Nanobody mutations against a Bacteroidota PLD phosphodiesterase domain-containing protein

Target sequence: MIILYGEELVKELRKHSDNLTERLWIAVPFIGGLQSVRKIIGKNWIENPNVSIRLLTDTDEFNHFNSETIQLIHERGEIKHLSGLHAKIFITDNDCLITSANLTNTAFSKRHEIGIYLDNKASNDTIEVFEEWWKKAEKVSLENLNQLIKKKTTSTEEQSGNHLKTIWVLPSDP

Starting nanobody sequence: QVQLVESGGGLVQPGRSLRLSCAASGYELIFIYMAWYRQAPGKQRELVASIVGSTITNYADSVKGRFTISRDNGKNTVYLQMNSLKPEDTAVYYCNVGVPGYWGQGTQVTVSS

Folding the sequences together gives this model.
């Protein structure tokens, strides 16, 4: 059992995620962009077909995830929705990180986050909880994902368009 | 139903160039992961190049600096520009989108005098 904070949190997660052989199972409510995810969990999971990929998240909060990242995870593995999920768990093969940090660059680089890395027997209970939640969770089908992406794109464009125009005009007025 | 159409293979002399193209149809979204693999006779299929999103690329060591993967923004089309071709680049090249994903039928590239 290893208690981690600051820079050691992402360093230890990367040691595990760069050497995956079985699974990368993640429960988080917030999911950052492609570059952030690459920094936090590396690239081994993307192209190694022997690694089982699962994402457990709460899709009711569509503002909490980057569209490209959730699409990539859906292409590569399975996504399930569990209403009210707020855990932050990274299962790397047979070891688990339980942490305050979401799958975002902000959490791993700018906030005060802490975590506990569990191995072997200590991680088994956490994996069992994840599997219990996974069984209850609802599959995010390609159709569901498409609808989520459309809602997020429309809402973001309307808000960003108006917000960006207003901000851009205001700073240009002395 | 997702279909992949590959083109651009053929027979060329060493040192020459080829450009492979692959268009995926029948998918409602734009694939985030696109890649080229190759398989030479008697060898296992190997990754040649991949692109994630618009700009995150990965290359096999044997092709770095000679091959370039690219894609059209907003489309399910991926390209492989193959420069300075060598006899050891001879293989069937496969387009792949998604993981485990969808695969093309392959296009033969033969580099020979």
């Amino acid at each position: 059992m290893i208690i981690l904070y600051g820079e050691e949190l992402v360093k230890e997660l990367r040691k595990h995620s760069d050497n995956l052989t079985e699974r990368l199972w993640i429960a988080v409510p917030f999911i950052g962009g492609l570059q952030s995810v690459r920094k936090i969990i590396g690239k081994n999971w993307i192209e190694n077909p022997n690694v089982s990929i699962r994402l457990l998240t709460d899709t009711d909060e569509f503002n909490h995830f980057n569209s490209e990242t959730i699409q990539l995870i859906h292409e590569r593995g399975e996504i399930k929705h569990l209403s009210g999920l707020h855990a932050k768990i990274f299962i790397t093969d047979n070891d688990c990180l339980i942490t305050s940090a979401n799958l975002t660059n902000t959490a791993f680089s700018k906030r005060h986050e802490i975590g506990i890395y569990l191995d072997n027997k200590a991680s088994n209970d956490t994996i069992e909880v994840f599997e219990e939640w996974w069984k209850k969770a609802e599959k995010v089908s390609l159709e569901n994902l498409n609808q989520l992406i459309k809602k997020k794109t429309t809402s973001t464009e309307e808000q960003s368009g108006n917000h960006l125009k207003t901000i851009w005009v205001l700073p240009s007025d002395p | 139903q997702v279909q992949l159409v590959e083109s651009g293979g053929g027979l060329v002399q060493p040192g020459r160039s080829l450009r492979l193209s692959c268009a995926a149809s029948g998918y409602e979204l734009i694939f985030i992961y696109m890649a080229w693999y190759r398989q030479a006779p008697g060898k296992q299929r190997e990754l040649v190049a991949s692109i994630v999103g618009s700009t995150i690329t990965n290359y096999a060591d044997s092709v770095k600096g000679r091959f370039t993967i690219s894609r059209d923004n907003g489309k399910n089309t991926v390209y492989l520009q193959m420069n300075s071709l060598k006899p050891e680049d001879t293989a069937v090249y496969y387009c792949n989108v998604g993981v485990p994903g969808y695969w093309g039928q392959g296009t033969q590239v033969t580099v020979s005098s």

The target site is largely helical. It includes Leu34, Gln35 and Arg38, a stretch from Glu68 to Arg76, and a patch around Leu142 and Leu145, along with a loop bearing Lys43, Ile46 and Glu47. The starting nanobody meets it through CDR1, CDR2 and, more sparingly, CDR3. Numbering is sequential along each chain and follows no antibody scheme.

All structures here are computed, and every verdict on binding comes from a predicted score for the interface, with nothing measured. Mutations are always in the nanobody. Each design is compared with the reference, the best design up to that point.

P100R, in CDR3, is predicted to be advantageous. The proline only grazes target Arg76, and the arginine does little more, brushing Arg76 and Pro49. Elsewhere, nanobody Leu29 shifts from target Leu142 to Ile149, and nanobody Val52 gains target Leu72. The arginine's own contacts do not explain the gain. This design becomes the reference.

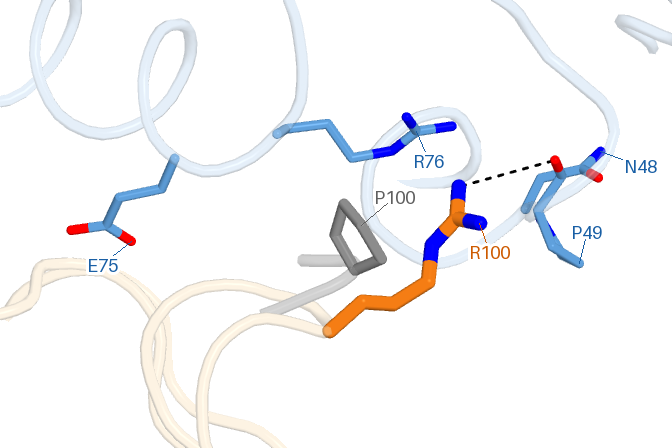
P100R near target Asn48, Pro49, Glu75 and Arg76, with the old side chain gray, the new one orange and target residues blue. Here and below, any dashes link polar atoms that lie close in one sampled model; some don't hold up in repeat predictions, and the text doesn't count them.

S54D/N58D, in CDR2, is predicted to be tolerated, with no clear change. Position 54 has no steady contact as either residue. Asp58 gives up the asparagine's hydrogen bond to target Glu47 and forms salt bridges with target Arg38 and Lys43. The new charge pairing may simply offset what is lost, and the reference stays.

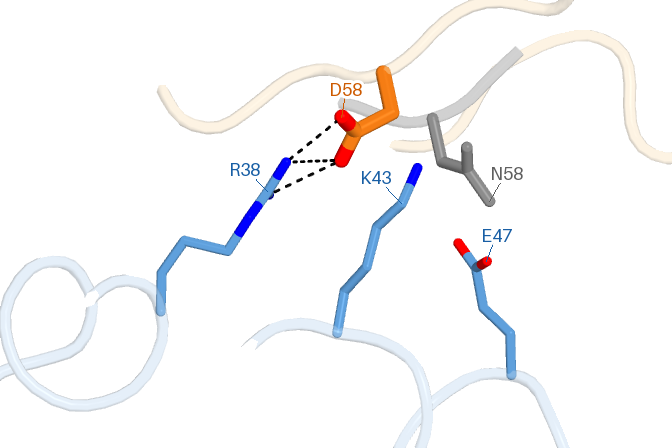
N58D with target Arg38, Lys43 and Glu47.

Y27F/Y33D/S50G scores far below the reference. The model cannot place this nanobody with confidence. Previously, Tyr27 lay against target Leu142, Tyr33 packed on target Ile46 and Glu47, and both Tyr33 and Ser50 hydrogen-bonded to Glu47. Removing those donors and putting an acid near the glutamate is a plausible cause, though the mutations are not separated.

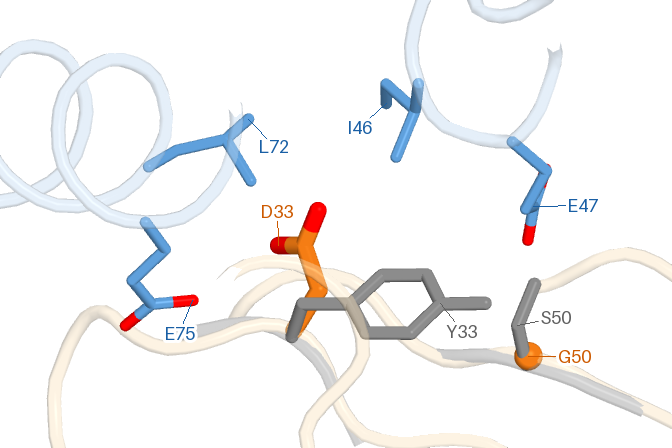
Y33D and S50G laid onto the earlier design's pose, with target Ile46, Glu47, Leu72 and Glu75.

I30P/G98A scores about level with the reference. In CDR1, Ile30 skims target Gln71 and Glu75, while the proline skims only Gln71. In CDR3, the alanine turns the glycine's faint contact with Glu75 into packing. Both positions seem to have room for these substitutions, but neither mutation is carried forward.

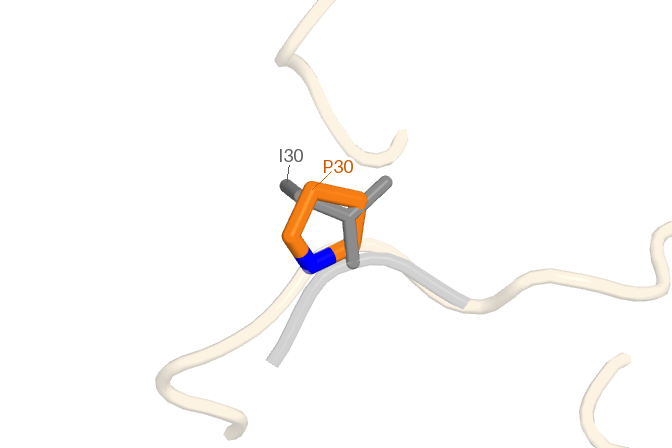
I30P, with no target residue close enough to be drawn.

T57I/N58D/G98K gives a predicted loss. Position 57 loses its backbone hydrogen bond to target Lys43. Asp58 pairs with target Arg38, and Lys98 leaves target Glu75 to pair with Glu47. Meanwhile, nanobody Ile32 and Tyr33 both lose their backbone hydrogen bonds to Glu75. The new salt bridges apparently fail to make up for dislodging CDR1.

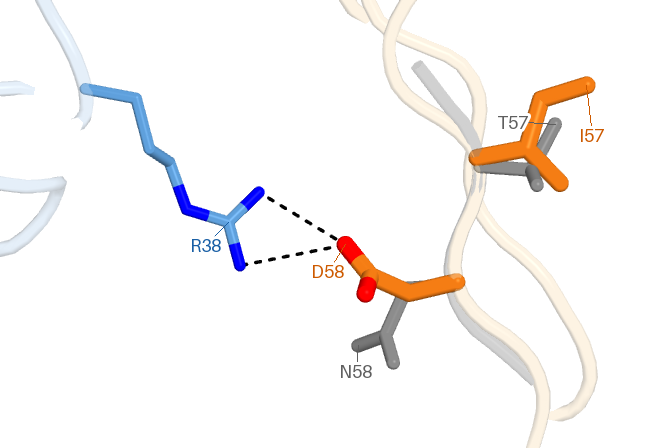
N58D and T57I with target Arg38, the old binder laid onto the new pose.

Y27I, in CDR1, is predicted to be severely damaging. The tyrosine rests on target Leu142, whereas the isoleucine finds no steady partner. A hydrophobic side chain is evidently not enough here. The shorter, branched residue may lack the reach of the ring, or may alter the shape of the loop.

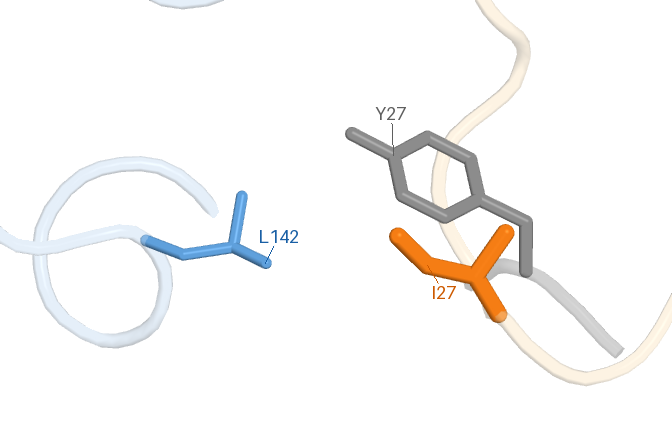
Y27I beside target Leu142.

Y27Q/I56A/R100I scores below the reference. Gln27 loses the tyrosine's contact with target Leu142, and Ala56 loses the isoleucine's packing on target Leu34, Gln35 and Arg38. Ile100 does pack on target Arg76 and makes a backbone hydrogen bond to Glu75. Lost packing probably outweighs these additions, though the drop is smaller than with Y27I alone.

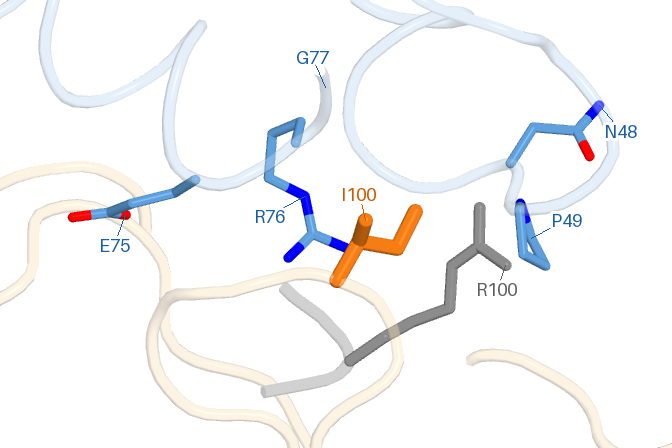
R100I with target Asn48, Pro49, Glu75, Arg76 and Gly77.

I32F/Y33S brings a large predicted loss. No reliable pose emerges. In the reference, Ile32 nestles among target Leu34, Glu68, Gln71, Leu72 and Glu75, and Tyr33 covers target Ile46 and Glu47. A ring could crowd the first position and a serine could leave a gap at the second, so either may be responsible.

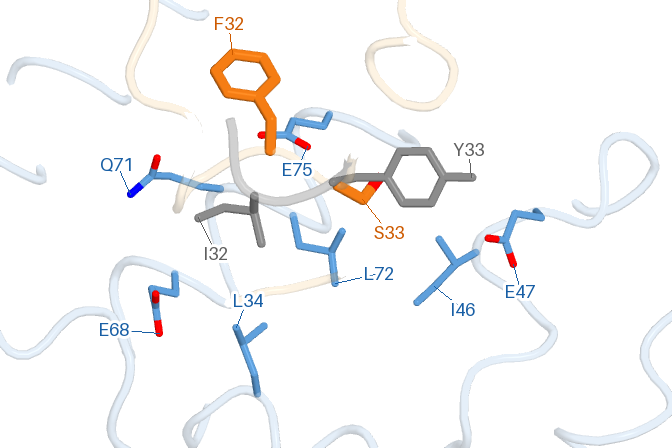
I32F and Y33S laid onto the earlier design's pose, with target Leu34, Ile46, Glu47, Leu72 and Glu75 among the residues drawn.

F31H/I32F/R100F is predicted to be strongly damaging. Its placement on the target is also uncertain. Phe31 and Arg100 make only glancing contacts in the reference, while Ile32 is closely packed. That casts suspicion on I32F, shared with the previous design, without isolating it.

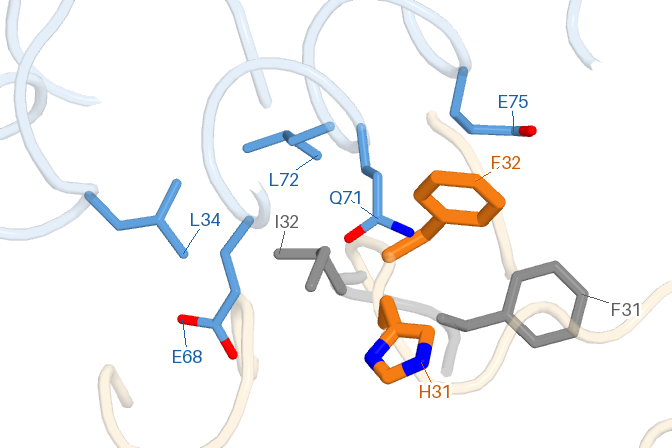
I32F and F31H with target Leu34, Glu68, Gln71, Leu72 and Glu75.

T55D/V99S yields a predicted gain. In CDR2, Asp55 drops the threonine's hydrogen bond to target Gln35 and makes no lasting contact. In CDR3, Val99 packed on target Glu75 and Arg76, and the serine keeps Arg76 while hydrogen-bonding to the backbone of target Ile46. That bond may help, although the credit cannot be divided. Both mutations enter the reference.

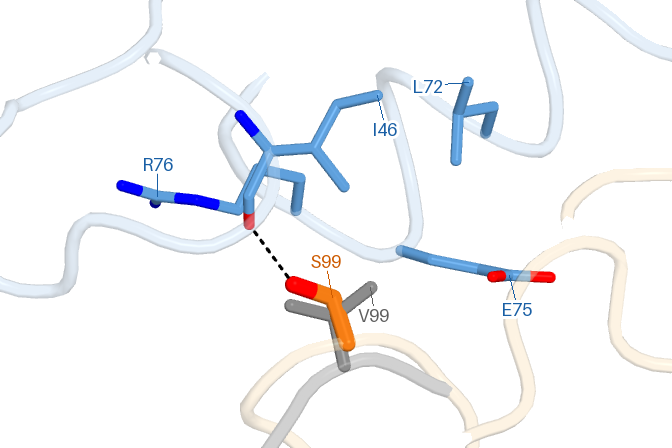
V99S with target Ile46, Leu72, Glu75 and Arg76.

V52F, in CDR2, scores well below the reference, a large drop. The valine packs on target Leu34 and Leu72, and the phenylalanine on Ile46 and Leu72. Nearby, nanobody Ser50 loses its hydrogen bond to target Glu47, and nanobody Asn58 switches from target Lys43 to Arg38. The ring suits the hydrophobic surroundings, but its bulk probably displaces its polar neighbors.

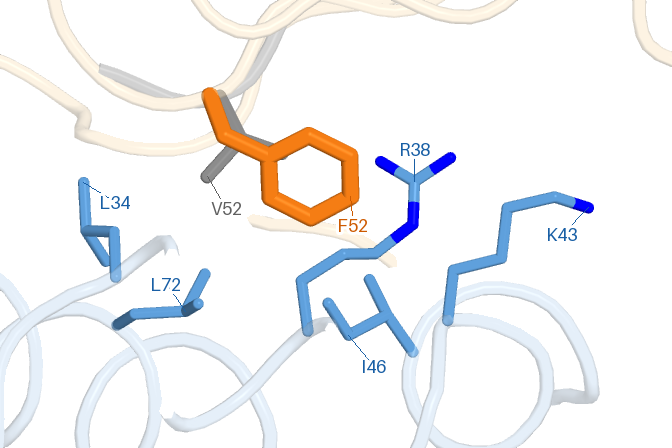
V52F with target Leu34, Arg38, Lys43, Ile46 and Leu72.

T57N/N58V/S99P scores above the reference. Thr57 was barely in reach of target Arg38, but Asn57 hydrogen-bonds to Arg38 and Glu47, packs on Lys43 and bonds to it through the backbone. Val58 surrenders the asparagine's hold on Lys43. Pro99 trades the serine's contacts for packing on target Glu75.

The backbones of nanobody Ile30 and Gly98 also gain hydrogen bonds, to target Gln71 and Arg76 respectively, while packing on target Leu34 is lost. An amide can both donate and accept hydrogen bonds, which may suit Asn57 to its mixed-charge surroundings, but no mutation is tested alone. All three pass into the new reference.

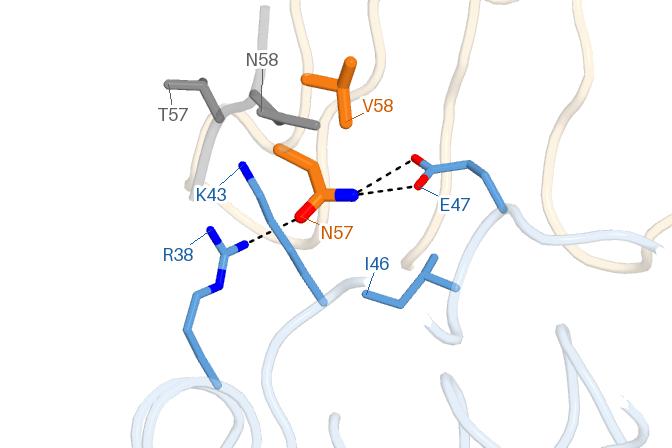
T57N and N58V with target Arg38, Lys43, Ile46 and Glu47.

N57S/R100Y is predicted to be very damaging. Ser57 retains none of the asparagine's contacts. In the current reference, Arg100 hydrogen-bonds to the backbone of target Trp45, Asn48, Val51 and Arg76, despite lying near the positive charge of Arg76. The tyrosine packs on Pro49 and Arg76 and hydrogen-bonds only to the latter. Nanobody Tyr33 also loses its bond to target Glu47. Both polar networks shrink, and either could account for the result.

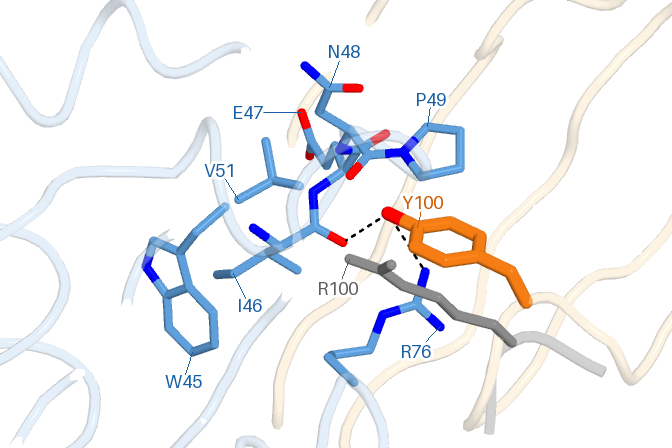
R100Y with target Trp45, Ile46, Glu47, Asn48, Pro49, Val51 and Arg76.

Y33G/P99D falls far below the reference in score. Gly33 keeps the backbone hydrogen bond to target Glu75, but the tyrosine's contacts with Ile46, Glu47 and Arg76 vanish. Asp99 only brushes Glu75 and Arg76, and nanobody Ser50 lets go of target Glu47. The missing ring is a likely cause, and an acid near Glu75 may add to the loss.

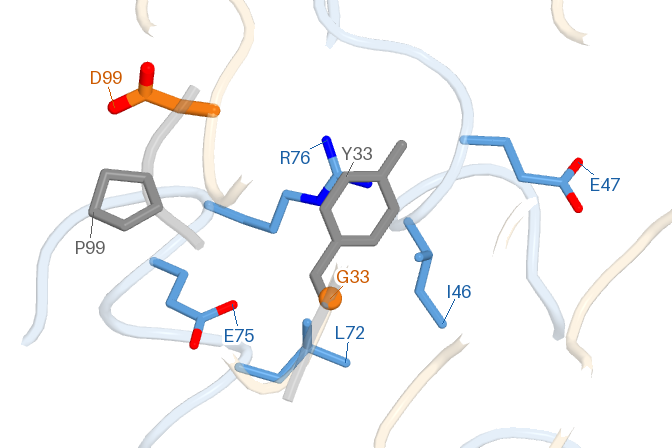
Y33G and P99D with target Ile46, Glu47, Leu72, Glu75 and Arg76.

R100N produces a large predicted loss. The arginine's hydrogen bonds to the target backbone disappear, leaving the asparagine in faint contact with target Arg76. Nanobody Leu29 also slips off target Leu145 and Ile149. This single mutation shows that the prediction depends on Arg100, presumably because its length and guanidinium group let it reach backbone carbonyls.

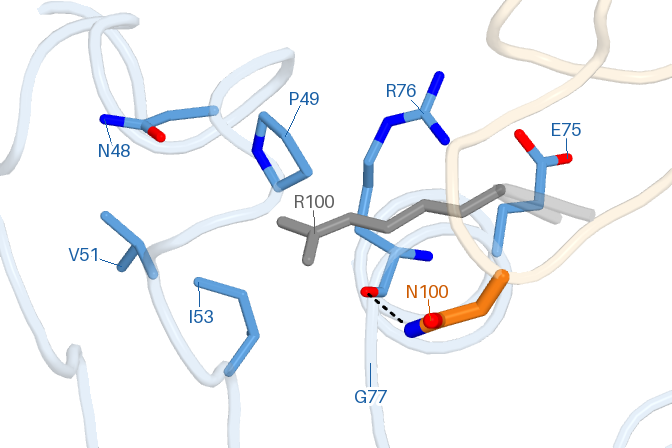
R100N with target Asn48, Pro49, Val51, Ile53, Glu75, Arg76 and Gly77.

V52L/N57D is predicted to be damaging. The valine now packs on target Ile46 and Leu72, and the leucine keeps only Leu72. Asp57 loses all the asparagine's contacts with target Arg38, Lys43 and Glu47. Although similar in shape, aspartate cannot donate a side-chain hydrogen bond and may be repelled by Glu47. The larger residue at 52 could contribute too.

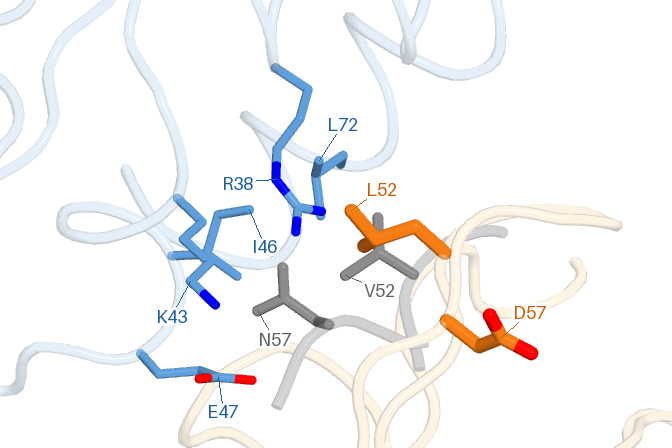
V52L and N57D with target Arg38, Lys43, Ile46, Glu47 and Leu72.

Y33H scores far below the reference. The histidine preserves much of the tyrosine's role, packing on target Ile46 and Glu47 and keeping the hydrogen bonds to Glu47 and Glu75. It loses target Arg76, however, and nanobody Ile30, Val52 and Arg100 each shed a contact. The smaller ring may fill the site less well, though the contacts only partly explain so large a drop.

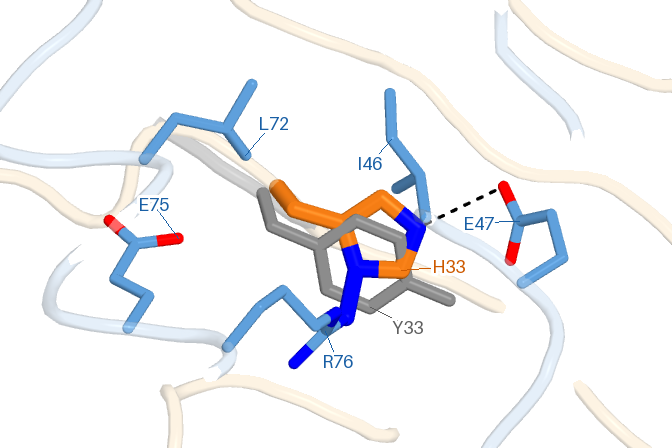
Y33H with target Ile46, Glu47, Leu72, Glu75 and Arg76.

L29F/I32F is predicted to be highly damaging. Leu29 packs on target Gln71, Leu145, Asn146 and Ile149, while Phe29 keeps only Asn146 and picks up Leu170. Phe32 loses its packing on target Leu72 and Glu75 and gains Leu34 and Trp168. Nanobody Glu28 and Tyr33 lose their hydrogen bonds to target Asn146 and Glu47, respectively. The larger rings seem to push CDR1 out of its seat.

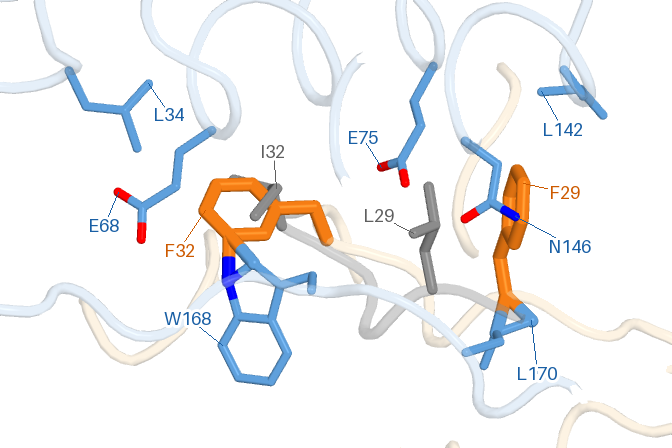
I32F and L29F with target Leu34, Glu68, Glu75, Leu142, Asn146, Trp168 and Leu170.

The best design overall carries T55D/T57N/N58V/S99P/P100R in the order of its chain, with Pro99 replacing the starting valine by way of serine. It scores far above the start, and its interface is predicted with confidence.

Final nanobody sequence: QVQLVESGGGLVQPGRSLRLSCAASGYELIFIYMAWYRQAPGKQRELVASIVGSDINVYADSVKGRFTISRDNGKNTVYLQMNSLKPEDTAVYYCNVGPRGYWGQGTQVTVSS

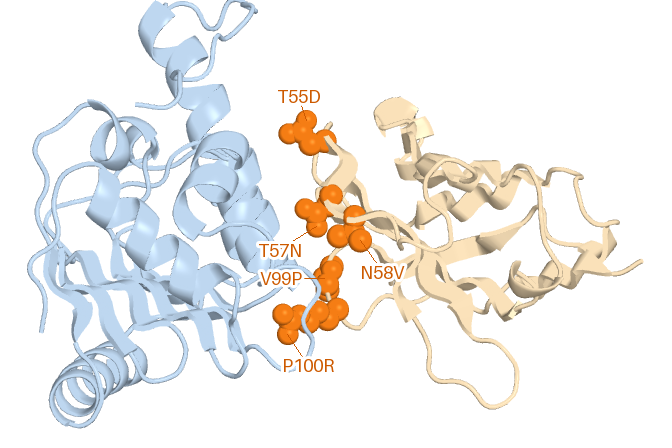
The whole final complex, with the target pale blue, the nanobody pale orange and side chains that differ from the start as orange spheres.

Against this target, the predictions favor keeping the CDR1 side chains that carry the interface. Tyr27 rests on target Leu142, and aliphatic Leu29 lies against target Leu145 and Ile149. Ile32 fits among target Glu68, Gln71, Leu72 and Glu75. Tyr33 supplies a large ring and a hydrogen bond at target Ile46 and Glu47, with Glu75 holding the backbone of both 32 and 33.

In CDR2, they favor a compact hydrophobic valine at 52, with Ser50 bonding to target Glu47 and a neutral amide at 57 linking target Arg38, Lys43 and Glu47. In CDR3, they favor a long arginine at 100 that reaches the target backbone. Positions 30, 54, 55, 58, 98 and 99 accept some variation, although each is changed only in combination.

The predictions argue against shrinking Tyr33 or Arg100, swapping Tyr27 for isoleucine, and putting phenylalanine at 52. Phenylalanine at 32 and serine or aspartate at 57 also appear only in lower-scoring designs, though never alone. Added salt bridges bring no predicted gain in these designs, so close fit and preserved hydrogen bonds look like the better guide.